# Side-chain changes in a nanobody designed against an NTF2 family protein

The binder covers a surface of helices, strands and loops, mixing hydrophobic and polar side chains, on a nuclear transport factor 2 family protein from Actinomycetes. All structures and effects on binding are a prediction model's estimates, presumably reasonable but never measured.

Target sequence: MTNHESVSLDAAESRFQDALRRNDLEELDGLLHENVRFVGPDGMTIDKATDLAAHRSGSLVFAEVFELQREVQVFDSVGVTRATLRLVGEAGGERLDADLAYTRTWQKLHDTWTIVAAHGSVVPRREQRHPS

Starting nanobody: QVQLVESGGGLVQPGGSLRLSCAASGITIGVVVMGWYRQAPGKQRELVARSLNGYPPEYADSVKGRFTISRDNDKSTVYLQMNSLKPEDTAVYYCNINLPYGSAGIRVESWGQGTQVTVSS

Numbering runs sequentially along each chain, without an antibody scheme. Changes are always in the binder, and each candidate is compared with the template, the best design so far.

## 1. I27L and A104E

Introduced together, I27L and A104E greatly compromise predicted affinity. In the template, CDR1 residue I27 touches target S57, and the backbone of CDR3 residue A104 hydrogen-bonds to target Y102. The candidate cannot be placed reliably, perhaps because glutamate brings charge into hydrophobic surroundings.

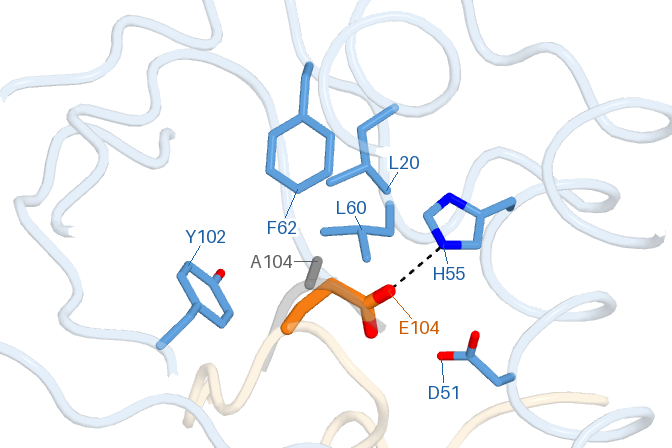
A104E near target L60, F62 and Y102, with the old side chain gray, the new orange and the target blue. Each close-up shows one of several predicted models, with close polar atoms joined by dashes; the text goes by what most predictions agree on, which may be fewer bonds.

## 2. A104S

The A104S interaction gains predicted strength and becomes the template. Serine keeps the backbone bond to target Y102 and adds contact with target L60. The pose shifts, so the benefit may be indirect: binder R50 forms a salt bridge with target D42, while binder Y101 leaves target A54.

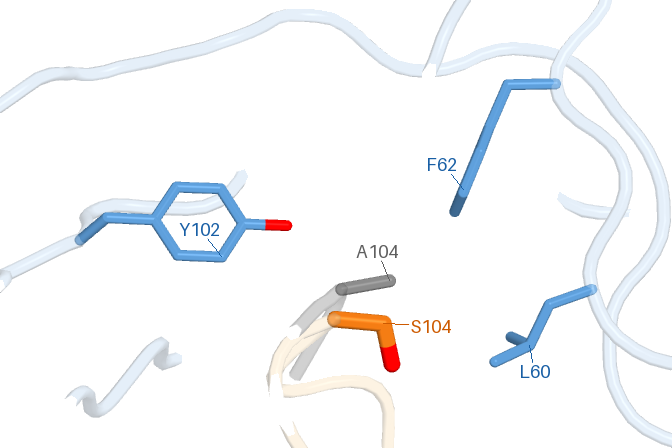
A104S with target L60, F62 and Y102.

## 3. G26L and Y101V

With G26L and Y101V, predicted binding is far weaker than the template's. Binder G26 only grazes target G93, whereas Y101 now lies against target V39, G40 and P41 and hydrogen-bonds to H119 and the G120 backbone. Valine lacks that reach and polarity, and no dependable pose emerges.

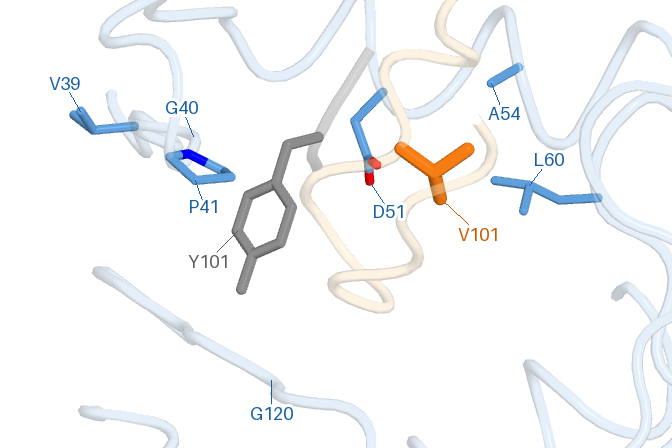
Y101V laid onto the template's pose, near target V39, G40, P41 and G120.

## 4. G102N and S103T

The modelled interaction suffers greatly from G102N and S103T, leaving the placement uncertain. Binder S103 sits against target F38 and hydrogen-bonds to D51 and H55, with binder G102 close by. Both replacements add bulk, which this stretch of CDR3 may not accommodate.

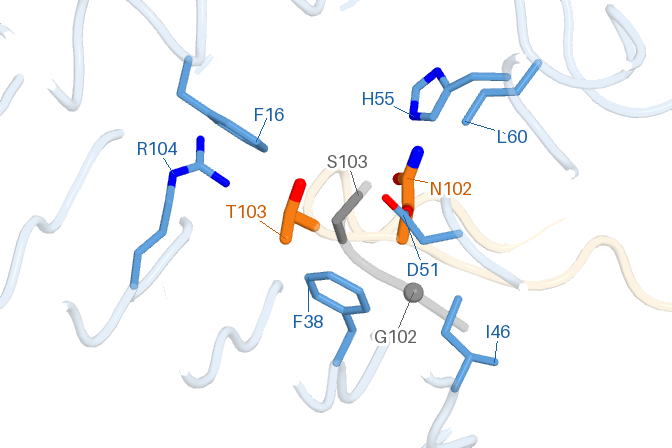
S103T and G102N near target F38, D51 and H55.

## 5. L52V, Y55W, S104D and G105D

Against the template, L52V, Y55W, S104D and G105D are predicted to be far worse, with no credible pose. In CDR2, L52 makes little contact, but Y55 hydrogen-bonds to target D47 and T50 and loses its hydroxyl as tryptophan. The aspartates add charge where the template faces target L60 and L100. Any of these could contribute.

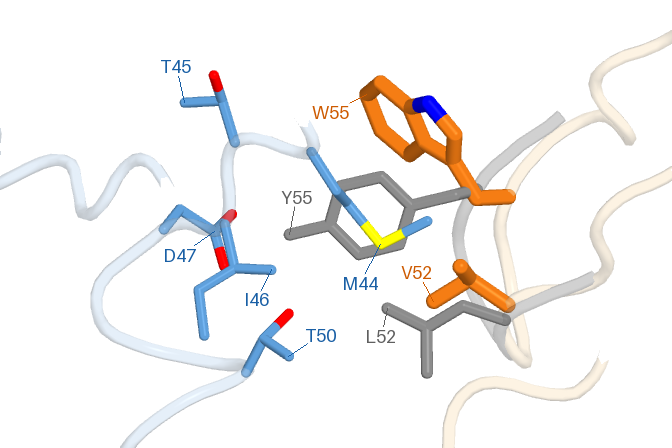
Y55W and L52V laid onto the template's pose, near target I46, D47 and T50.

## 6. S103L and S104W

S103L and S104W sharply reduce predicted affinity, and the complex is unresolved. Leucine cannot reproduce serine's side-chain bonds to target D51 and H55, and tryptophan may be too large for the space beside target L60.

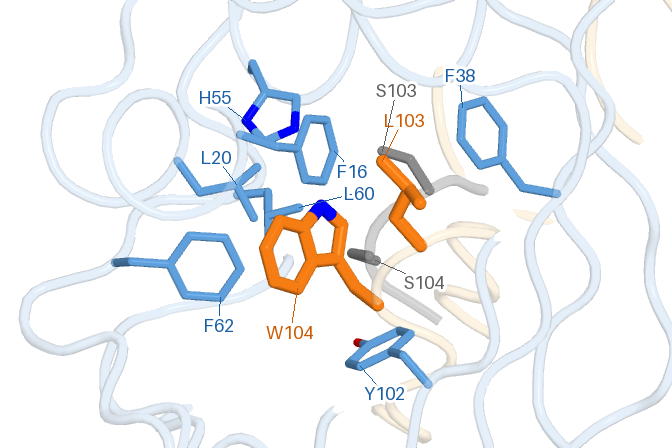
S103L and S104W near target F38, H55 and L60.

## 7. S103D and R107Y

The S103D and R107Y variant gains greatly in predicted strength and becomes the template. Aspartate retains bonding to target H55 and the D51 backbone contact and reaches F16, despite lying near D51's like charge. Tyrosine extends arginine's contact with target P41 to D42, which also gains a hydrogen bond from binder N98. Neither change can be credited alone.

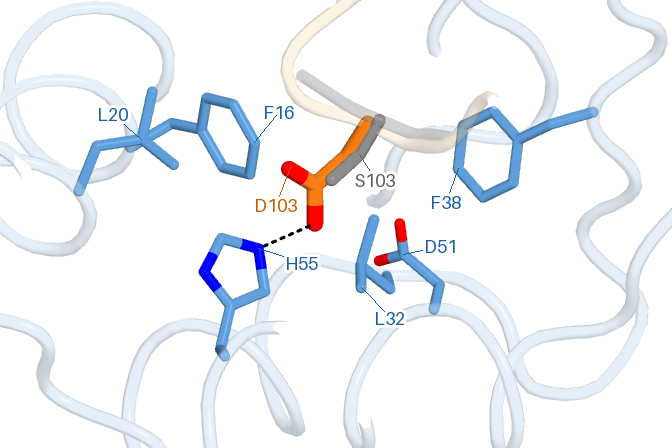
S103D with target F16, F38, D51 and H55.

## 8. V31Q, L99Y, Y101L and I106L

For V31Q, L99Y, Y101L and I106L together, computed binding is far weaker and the pose uncertain. In the template, binder V31 meets target A53 and S57, binder L99 meets target A91 and G92, and binder I106 meets target L60, L96 and L100. Reshaping these contacts while removing the hydrogen-bonding hydroxyl of binder Y101 may be too disruptive.

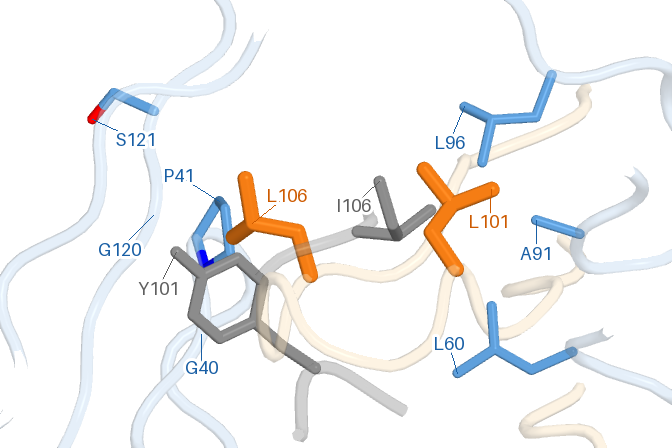
Y101L and I106L laid onto the template's pose, near target P41, L60 and L96.

## 9. Y101F

The predicted interaction suffers greatly from Y101F. Without the hydroxyl, the ring abandons target H119 and G120 for A54, H55, S59 and L60. The pose shifts, and binder R50 and Y55 lose bonds to the backbone of target D42 and D47. In this template, the hydroxyl appears to stabilize the arrangement.

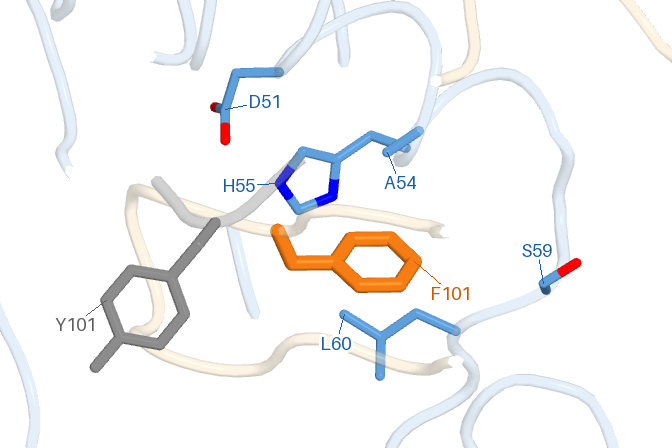
Y101F near target A54, H55, S59 and L60, with the old binder laid onto the new pose.

## 10. Y55L, Y101R, S104I and Y107I

Relative to the template, Y55L, Y101R, S104I and Y107I are computed to be far worse and give no settled complex. The lost tyrosines engage target D47 and T50, H119 and G120, and P41 and D42, respectively. Isoleucine at 104 may also crowd target L60 and F62.

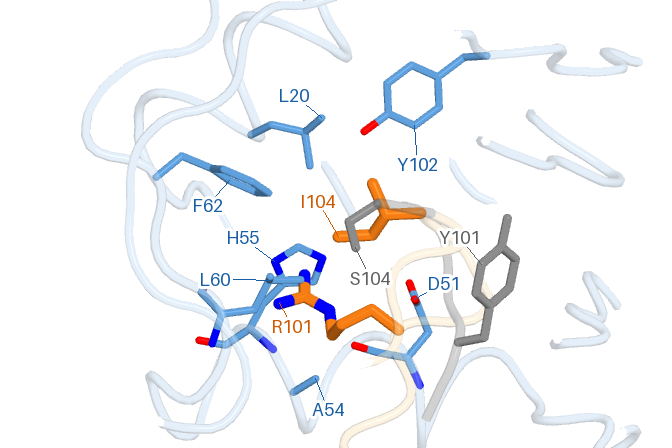
Y101R and S104I laid onto the template's pose, near target H55, L60 and F62.

## 11. V32A, P100Q, Y101F and D103S

Introducing V32A, P100Q, Y101F and D103S improves predicted affinity, and all are carried forward. Glutamine keeps proline's contact with target I46 and adds a bond to the G40 backbone. Phenylalanine again moves to target A54, H55, S59 and L60. Serine removes the like charge beside target D51 and hydrogen-bonds to it, while binder position 32 makes no steady contact. Since Y101F alone is unfavorable, its companions apparently compensate or support its new placement.

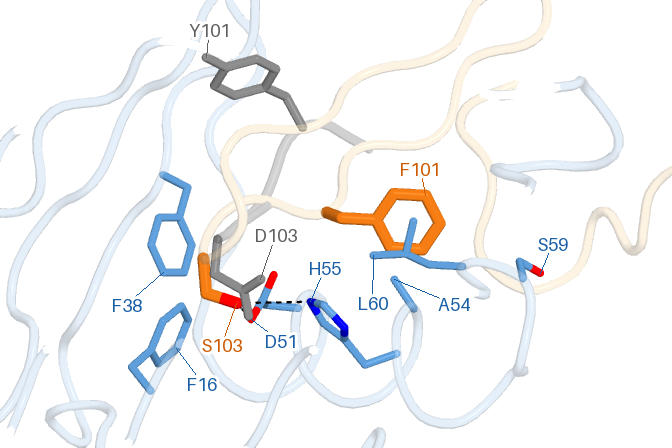
D103S and Y101F with target D51, A54, H55 and L60.

## 12. L52W and Q100H

The L52W and Q100H variant loses much of its predicted strength. Tryptophan spreads from target M44 onto I46 and T50, and histidine trades the bond to the target G40 backbone for one to D42. Binder Y55 loses bonds to target T50 and the D47 backbone, possibly displaced by the larger ring.

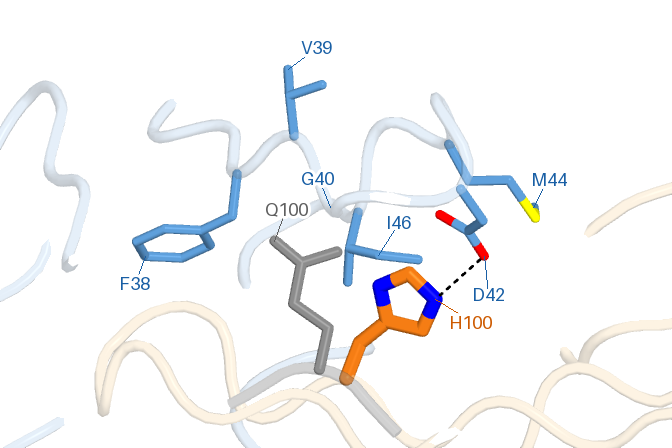
Q100H near target G40, D42 and I46.

## 13. G26F, L99V, S103R and S110F

With G26F, L99V, S103R and S110F, expected binding is far weaker, and the model finds no convincing placement. Binder positions 26, 99 and 110 only skim the target. Arginine at 103 is a plausible cause, since it must fit where serine nestles against target F16, L32 and F38.

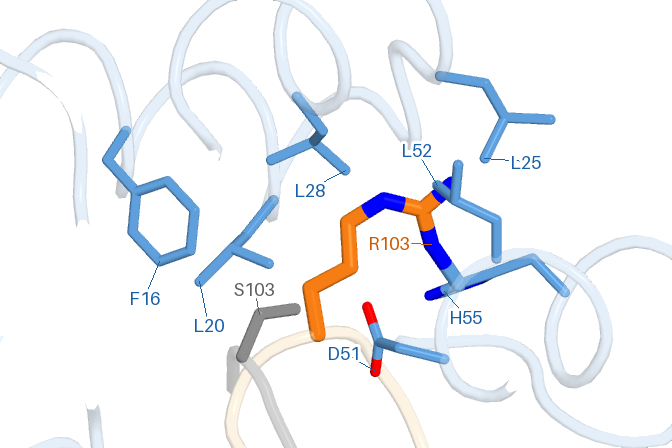
S103R near target F16, L20, D51 and H55.

## 14. I29V and L99I

The modelled interaction benefits from I29V and L99I, which enter the template. Position 29 has no steady target contact either way, and 99 still only brushes target A54 and S59. Elsewhere, binder T28 gains a bond to target S59 and binder Q100 reaches target F38 and the M44 backbone, although binder S103 releases target H55. The effect is probably indirect, through loop shape.

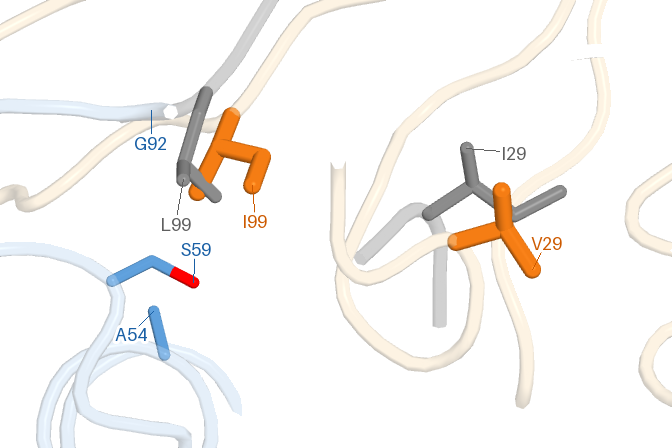
L99I and I29V, with target A54, S59 and G92.

## 15. L52I and S103G

Compared with the template, L52I and S103G are predicted to be far worse. Isoleucine still touches target M44. Glycine keeps a backbone bond to target D51 but gives up serine's contact with F16, L32 and F38, probably leaving a gap. Binder R50 and Y55 also lose bonds to the target backbone.

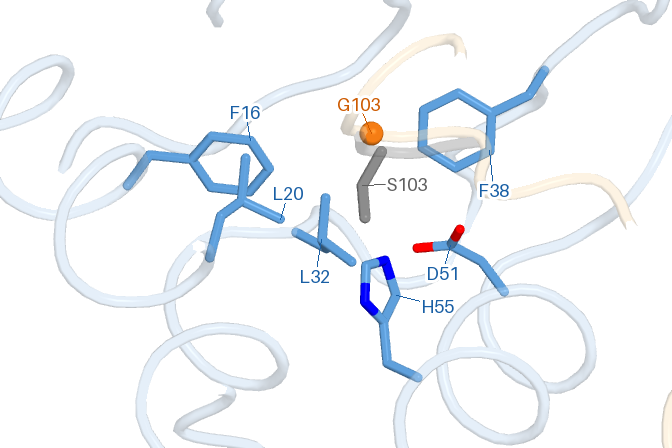
S103G with target F16, L32, F38 and D51.

## 16. S103A and I106V

S103A and I106V roughly conserve predicted affinity, and the template is retained. Alanine loses the side-chain bond to target D51 but still touches F16 and L32, suggesting that filling this space matters more than the hydroxyl. Valine keeps target L60 while losing L96 and L100.

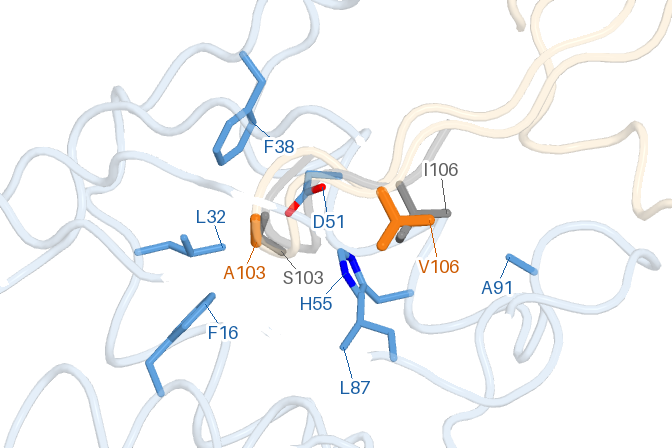
S103A and I106V, with target F16, L32, D51 and A91.

## 17. R50S and F101R

The R50S and F101R variant loses predicted strength heavily and cannot be positioned with confidence. Serine cannot replace binder R50's salt bridge to target D42, and arginine puts charge where phenylalanine rests on target A54, H55 and L60.

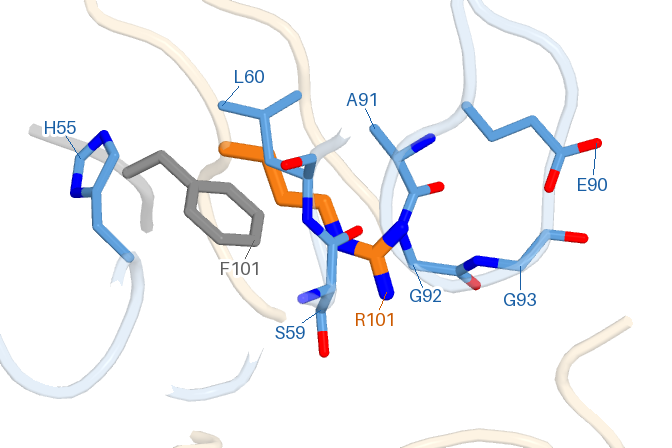
F101R laid onto the template's pose, near target H55, S59 and L60.

## 18. Y107L and V108L

With Y107L and V108L, predicted binding is weaker. Leucine at 107 keeps target P41 but loses D42, as does binder N98 its bond to that aspartate. Leucine at 108 extends from target A91 to G92, apparently without compensating.

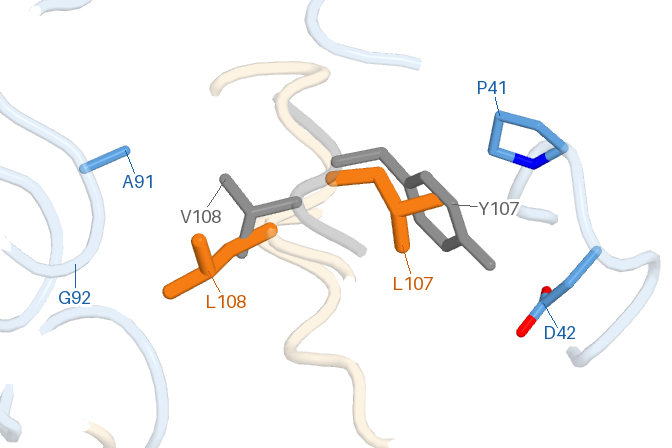
V108L and Y107L with target P41, D42, A91 and G92.

## The final design and what the target favors

Candidate 14 is the best design, with a confidently modelled interface and far stronger predicted binding than the start. It carries I29V, V32A, L99I, P100Q, Y101F, A104S and R107Y.

Final nanobody: QVQLVESGGGLVQPGGSLRLSCAASGITVGVAVMGWYRQAPGKQRELVARSLNGYPPEYADSVKGRFTISRDNDKSTVYLQMNSLKPEDTAVYYCNINIQFGSSGIYVESWGQGTQVTVSS

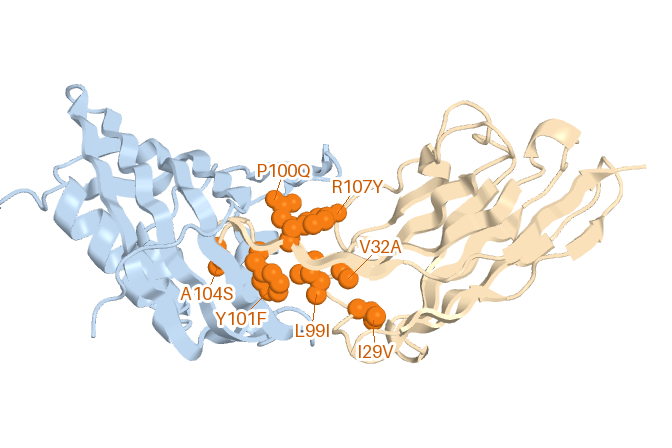
The final complex, with the target pale blue, the binder pale orange and side chains that differ from the start as orange spheres.

The predictions favor a compact CDR3 segment at 102 to 104, with glycine and two serines engaging target D51, H55 and Y102. Position 103, against target F16, L32 and F38, also tolerates alanine or aspartate in the combinations tried. Position 101 favors an aromatic ring, with the choice of tyrosine or phenylalanine depending on the other changes. Glutamine at 100 bonds to the target backbone, and a branched hydrophobic residue at 106 covers target L60.

Around target D42, the predictions favor binder R50 for the salt bridge, N98 for hydrogen bonding and Y107 for surface contact. Binder Y55 supplies a hydroxyl toward target D47 and T50. They disfavor glycine or bulky residues at 103, large or acidic residues at 104, nonaromatic residues at 101 and loss of the CDR2 polar contacts, although most of this evidence comes from combined changes.